# Swaps in a minibinder against a C-type lectin domain

The target is a C-type lectin domain-containing protein from Boreoeutheria.

Target sequence: RVDNLSSGVRDQPGQHGETPSLLKNTKISQVWSTWSKHAKPVACSGDWLGVRDKCFYFSDDTRNWTASKIFCSLQKAELAQIDTQEDMEFLKRYAGTDMHWIGLSRKQGDSWKWTNGTTFNDWFEIIGNGSFAFLSADGVHSSRGFIDIKWICSKPKYFL

Starting minibinder: MRLWVELPPHPRPSIIRRLIYNAARKRGLTRVVVYIYPDGSLRVEVGSDDGSERKMREFLRDAERVWENMQ

Predicted structure:
Amino acid sequence: RVDNLSSGVRDQPGQHGETPSLLKNTKISQVWSTWSKHAKPVACSGDWLGVRDKCFYFSDDTRNWTASKIFCSLQKAELAQIDTQEDMEFLKRYAGTDMHWIGLSRKQGDSWKWTNGTTFNDWFEIIGNGSFAFLSADGVHSSRGFIDIKWICSKPKYFL
Amino acid sequence: MRLWVELPPHPRPSIIRRLIYNAARKRGLTRVVVYIYPDGSLRVEVGSDDGSERKMREFLRDAERVWENMQ
């Protein structure tokens, strides 16, 4: 019969929640270290939703793309920037059946850019020939941007 | 009374139909049907049981704007 220190001992892996006996012996020291080593908690205010390093806001109202961008700017945010598959999967799941403007636009002949000016690196497809992107359950589409749909803002998480 | 419009062919009519149903929901219209023809054109119909003629005509203009937005 083996106590589980040895089985958590798969090696590098995080599987074995071997609670280290070392941590028990240093709890008081660890509390001091923990506060100083753990930066202030990061959070999202109010009705913003945290995903990884970002806070997202899903509108209840509808506006065209430009008006949606202005709303996000007034909140010191941008129309949503989607940097990872985890971000994308969360946004699709939370959006449900609604369509939402996101923070991608392009001028004729140009690459897609995020509203903060950085060039989109094409890690997901944007369907269609339009200049303004919106999120749907089946992917990201583009349009001329003048219809009223919901929108998503994003901003970095902040320290409490 | 039923009113309707037809919209020209589009390579992706399903997202247009989804946006049109979304516009119907915003206006509280429940007797709306959107057909997609084999060539990708659409027919949008709205019935009179749920709304005034003005509300239905405004919705049909929404449908036209959705199509134009997707060009």

Every structure and every outcome here is a computed prediction rather than a measurement.

## Helix 1: positions 18 and 15

In the computational screen, the binder swap R18→M is predicted to leave binding about unchanged. R18, on helix 1, lies against target M99, hydrogen-bonds to target S136 and forms a salt bridge with target D138. Methionine keeps only the M99 contact, which suggests that a long, flexible side chain lying there can do without the polar links. The starting design remains the incumbent, the best so far and the parent of the next variant.

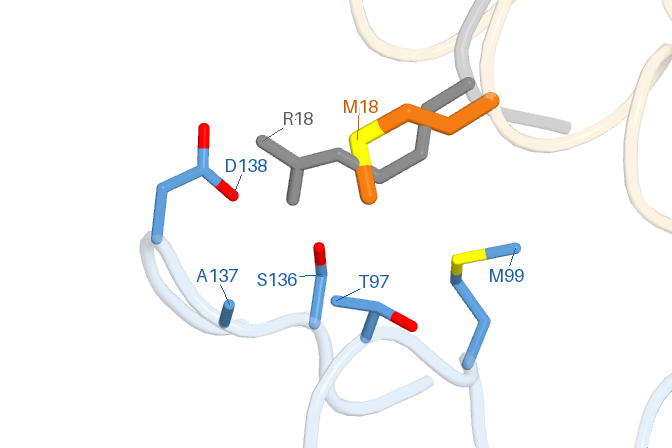
R18→M near target T97, M99, S136, A137 and D138, with the old side chain gray, the new one orange and the target's residues blue. Only one of the repeated predictions is pictured each time, with dashes for its possible hydrogen bonds; some don't hold up in repeat predictions, and the text doesn't count them.

What I15→T does, basically, is cut predicted binding sharply. Binder I15, a turn earlier on the same helix, rests against F134 and H141 in the target's strands. Threonine keeps the branched shape but is shorter and brings a hydroxyl, probably a poor match for the face of an aromatic ring. The variant cannot be placed reliably on the target, so that reading rests on the old contacts, and I15 stays.

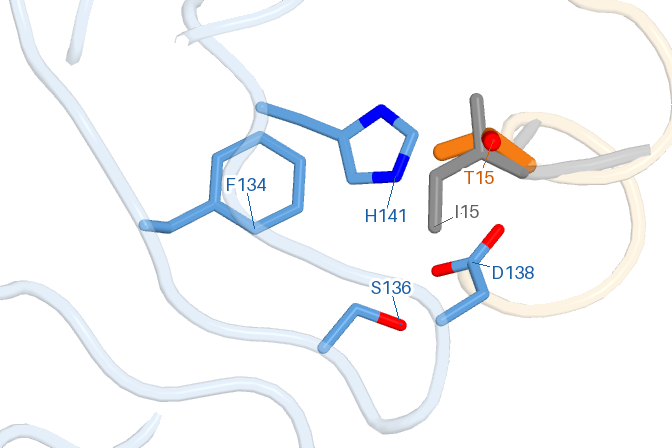
I15→T, with the variant laid onto the earlier design's pose, beside target F134, S136, D138 and H141.

After R18→V, the binder is expected to hold the target far more loosely than the incumbent does. No trustworthy bound structure emerges. Losing arginine's links to target S136 and D138 is unlikely to be the whole explanation, since methionine gives them up at no evident cost. More likely, valine is too short to cover target M99, and its branching next to the backbone suits a helix poorly. The swap is dropped.

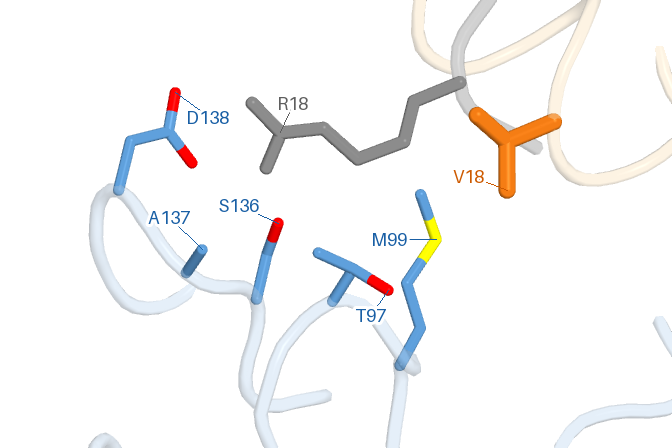
R18→V with target T97, M99, S136, A137 and D138.

## Helix 2 and strand 2

N69→F, applied to this binder, yields a much looser binder in the prediction. N69, near the end of helix 2, hydrogen-bonds to target S143 and to the backbone of the target loop at G145 and F146. It also pairs backbone to backbone with target R144 and nestles against target F146 and I147. A phenyl ring offers none of those side-chain hydrogen bonds and is probably too bulky, although the variant's placement is too uncertain to show a clash. N69 stays.

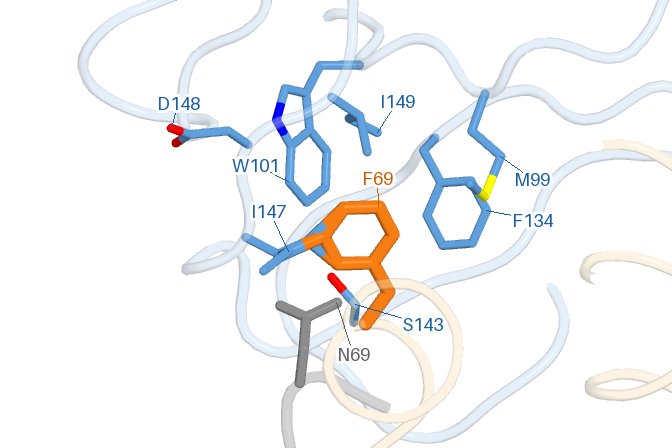
N69→F among target M99, W101, F134, S143 and I147.

Predicted affinity following Y37→N turns out higher. Position 37 is on the binder's strand 2, and neither tyrosine nor asparagine makes a lasting contact with the target, so the contacts do not explain the gain. An indirect effect through the binder's own fold is possible. This variant becomes the incumbent, and N37 is carried forward.

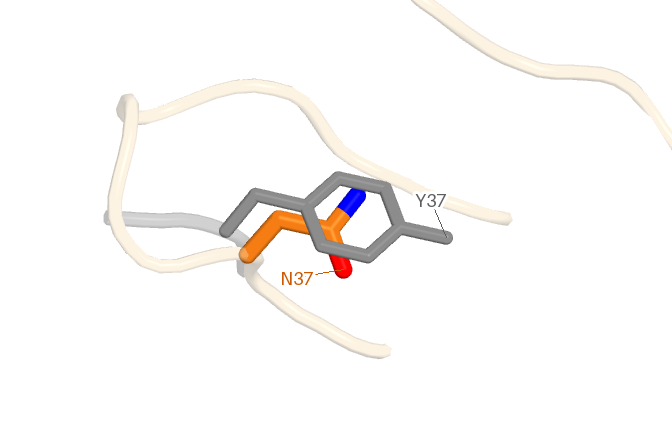
Y37→N, with no target residue close enough to be drawn.

## Helix 1 and the loop before it

In the screen, I15→L is predicted to weaken binding greatly. Leucine matches isoleucine in size and greasiness, yet the binder no longer finds a convincing position on the target. The two differ in where the side chain branches, so the surface formed by target F134 and H141 appears to select for shape as well as hydrophobicity. The incumbent keeps I15.

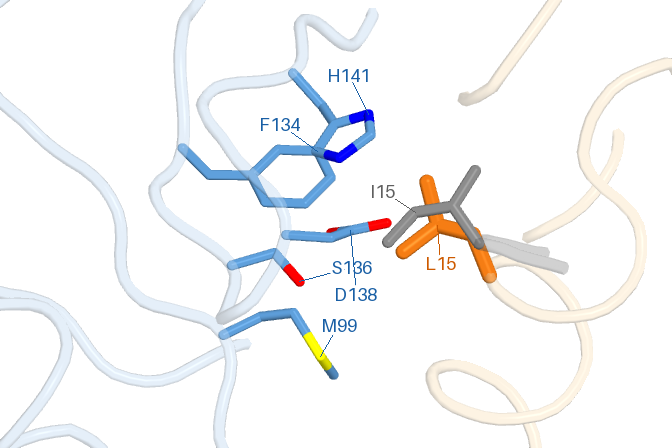
I15→L beside target M99, F134, S136, D138 and H141.

What I15→T does, now with N37 in place, is again reduce predicted binding drastically. Isoleucine's packing against target F134 and H141 once more gives way to a complex too uncertain to interpret. Whatever N37 contributes, it does not make up for a smaller, more polar residue here, and the swap is discarded.

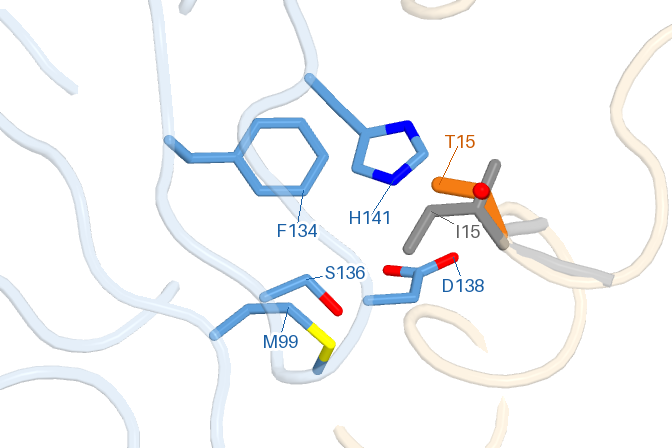
I15→T in the N37 background, laid onto the earlier design's pose, with target M99, F134, S136, D138 and H141.

After R12→A, the modelled binder holds on far more loosely than the incumbent. R12 sits in the loop leading into helix 1, and in the incumbent it lies along target I127 and hydrogen-bonds to target H141. Alanine keeps no stable contact, and binder M70 also loses its packing against target I147. The position seems to need reach and perhaps a hydrogen-bonding tip, though this swap cannot separate the two. R12 is retained.

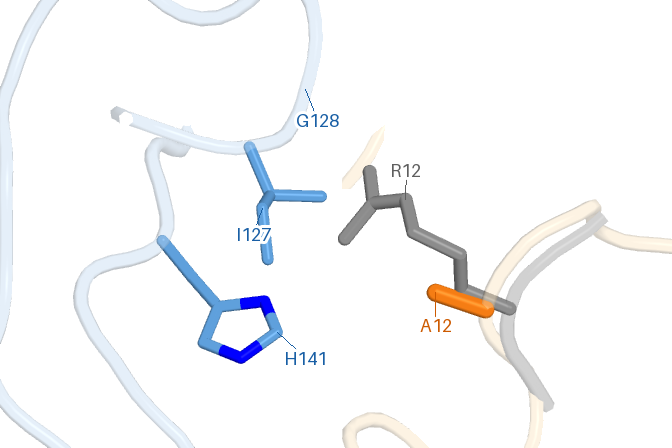
R12→A near target I127, G128 and H141.

## The C-terminus and the target's R144 loop

Q71→E, applied to the incumbent, yields a tighter predicted binder. As a glutamine, the binder's last residue only grazes target R144, whereas glutamate forms a salt bridge with it. The two side chains are nearly the same shape, so the added charge is the likely source of the gain. Elsewhere, binder R65 gains packing against target F146, while binder M70 comes off target I147. E71 joins N37 in the new incumbent.

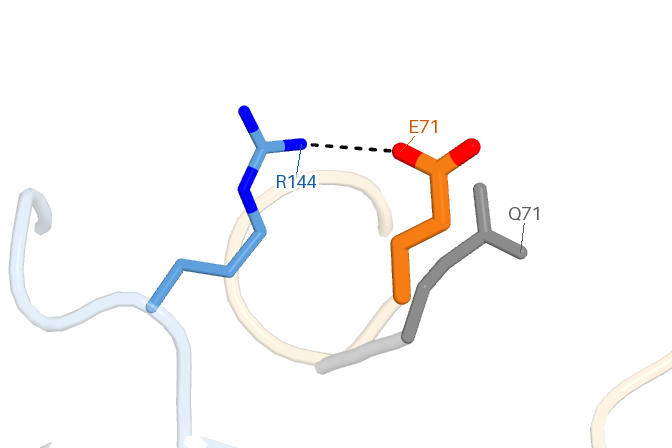
Q71→E beside target R144.

Computed affinity following N69→D turns out higher. Aspartate preserves asparagine's hydrogen bonds to target S143, R144, G145 and F146, still rests against target F146 and I147, and adds packing against R144. A carboxylate is a good acceptor for backbone NH groups, and the arginine nearby may also favor its charge. Binder K26 gains contact with target T62, and binder R65 loses its contact with target F146. The incumbent now carries Y37→N + N69→D + Q71→E.

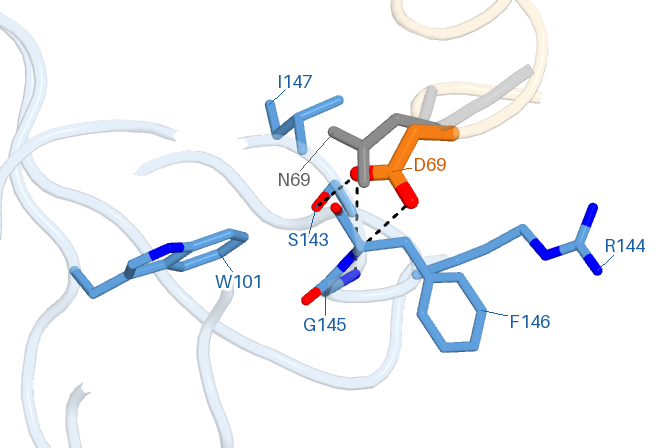
N69→D with target W101 and the stretch from S143 to I147.

## Positions 15 and 69 on the two helices

The screen predicts that I15→H weakens binding severely. Histidine brings a flat, polar ring to the spot where isoleucine meets target F134 and H141, and no dependable bound arrangement results. Taken with threonine and leucine, this points to a site that prefers isoleucine's particular nonpolar shape. The incumbent stands.

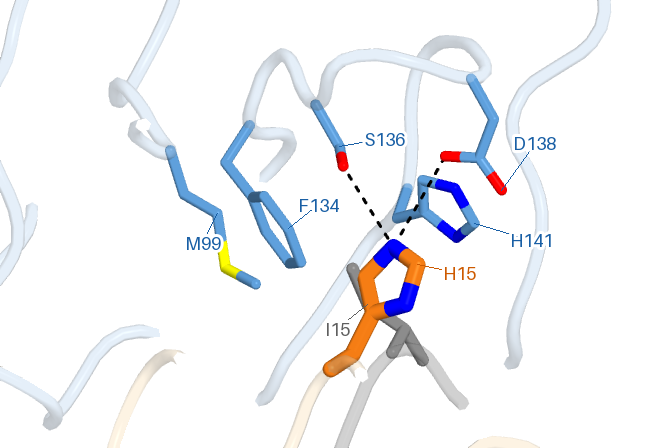
I15→H next to target M99, F134, S136, D138 and H141.

What D69→L does is lower expected binding by a wide margin. Leucine still lies against target R144, F146 and I147, and its backbone bonds to target S143 and R144, but the hydrogen bonds to the target backbone at G145 and F146 disappear. Binder N22 and K26 pick up contacts with target D148, K26 leaves target T62, and binder M70 regains target I147. That rearrangement does not compensate, probably because the loop's backbone now faces a hydrocarbon in place of a polar partner. D69 stays.

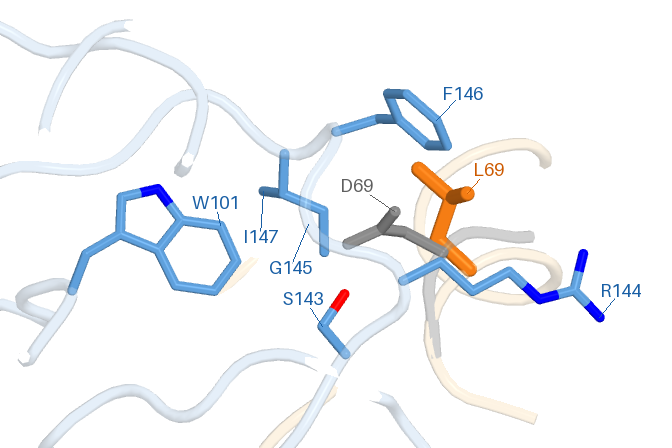
D69→L with target W101 and S143 through I147.

## Strand 2 and helix 1

After V33→R, the binder is predicted to hold the target about as tightly as the incumbent does. Neither side chain engages the target steadily from this position on strand 2, which may be why so large a change in size and charge is tolerated. The swap is not carried forward.

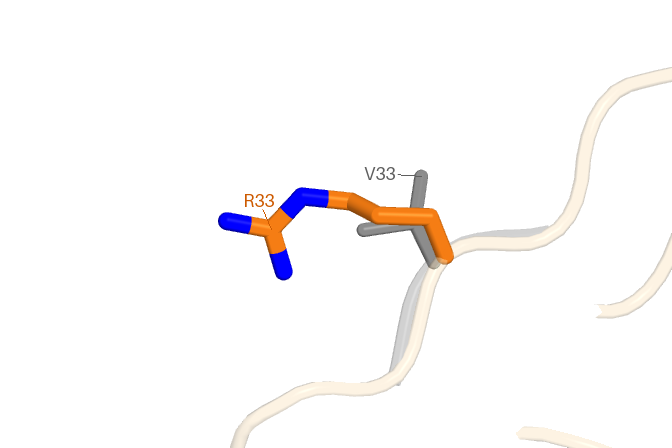
V33→R, with no target residue near enough to appear.

R18→Y, made on the same incumbent, yields a far looser binder in the calculation. Tyrosine keeps contact with target M99 and both touches and hydrogen-bonds to target T97 and D98, but loses the links to target S136 and D138. Binder R12 gains a hydrogen bond to target H141 and binder I15 reaches target M99, while binder N22 and K26 lose their packing against target M99 and T62, respectively. Since methionine manages without arginine's polar links, the likelier trouble is a rigid, bulky ring disturbing how helix 1 sits. R18 remains.

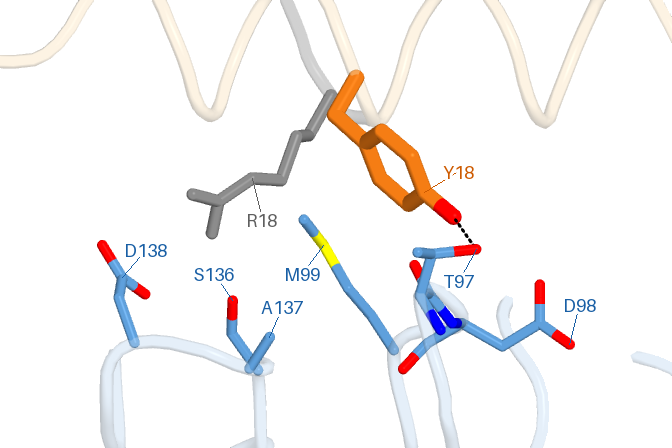
R18→Y among target T97, D98, M99, S136, A137 and D138.

## The end of helix 2

Modelled affinity following D69→Q turns out lower. Glutamine retains the packing and the bonds to the target backbone at R144, G145 and F146, but loses the hydrogen bond to target S143. Binder N22 gains a bond to the backbone of target D148 and binder M70 touches target I147, without making up the difference. Being longer and neutral, glutamine probably fits less well than aspartate, while its polar tip may explain why it costs less than leucine. The incumbent keeps D69.

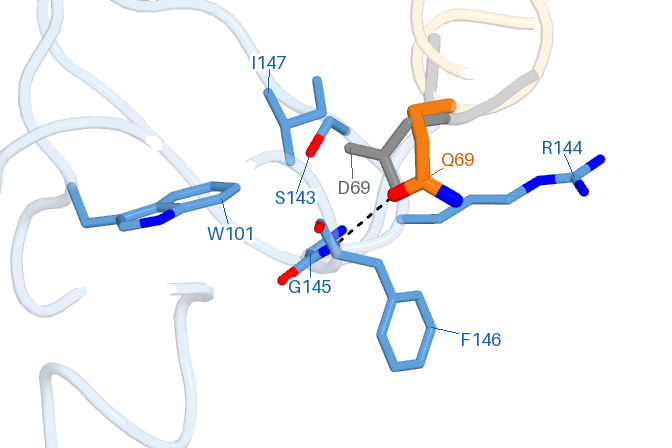
D69→Q beside target W101 and S143 through I147.

In the screen, E68→Y is predicted to leave binding much as it is. Binder E68 only brushes target R144, whereas Y68 lies against it and hydrogen-bonds to it through the binder's backbone. The binder also shifts on the target, so the added contacts cannot be read as a purely local gain. With no net benefit, the swap is left out.

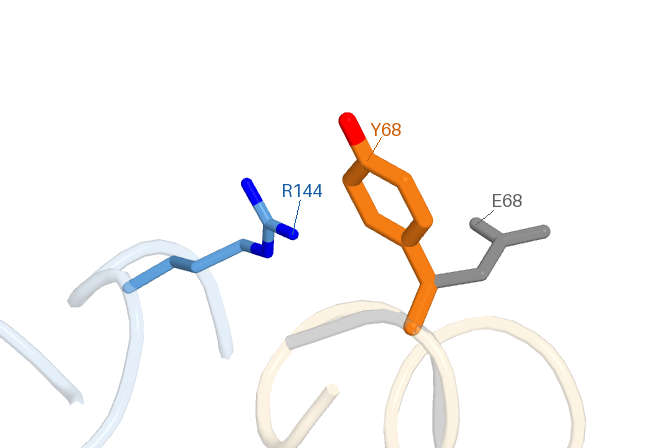
E68→Y next to target R144.

## The interface as a whole

The best design of the run carries Y37→N + N69→D + Q71→E. It is predicted to bind far better than the starting design, and its interface is modelled with confidence.

Final sequence: MRLWVELPPHPRPSIIRRLIYNAARKRGLTRVVVYINPDGSLRVEVGSDDGSERKMREFLRDAERVWEDME

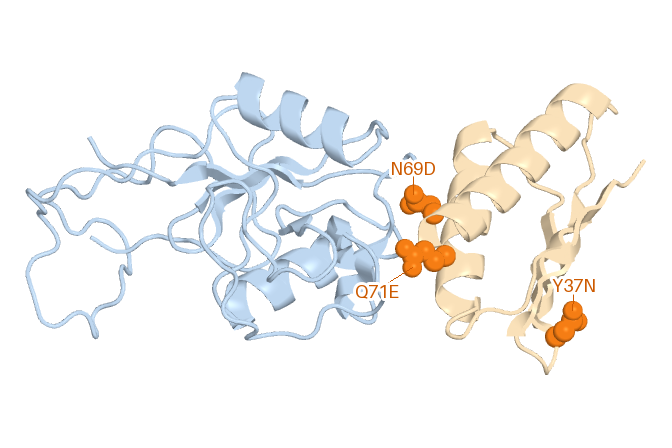
The whole final complex, with the target pale blue, the binder pale orange and the side chains that differ from the start as orange spheres.

The predictions favor a binder that covers the target's M99, F134 and H141 surface with helix 1. Binder position 15 wants isoleucine, with threonine, histidine and even leucine faring badly. Position 18 suits a long, flexible side chain, arginine or methionine, and valine and tyrosine are best avoided. Position 12 favors arginine reaching to target I127 over a short alanine.

At the target's S143 to I147 stretch, the predictions favor a short hydrogen-bond acceptor at binder position 69, ideally aspartate. Asparagine and glutamine do less well, and leucine and phenylalanine are very costly. Glutamate is favored at binder position 71, opposite target R144, and so is asparagine at position 37, for reasons the contacts do not reveal.

In the final model, binder L19 and M70 add nonpolar packing against target F134, binder N22 touches target M99, and binder R25 and K26 form salt bridges with target D98 and D148, respectively. No variant tests these positions, so their predicted importance remains open.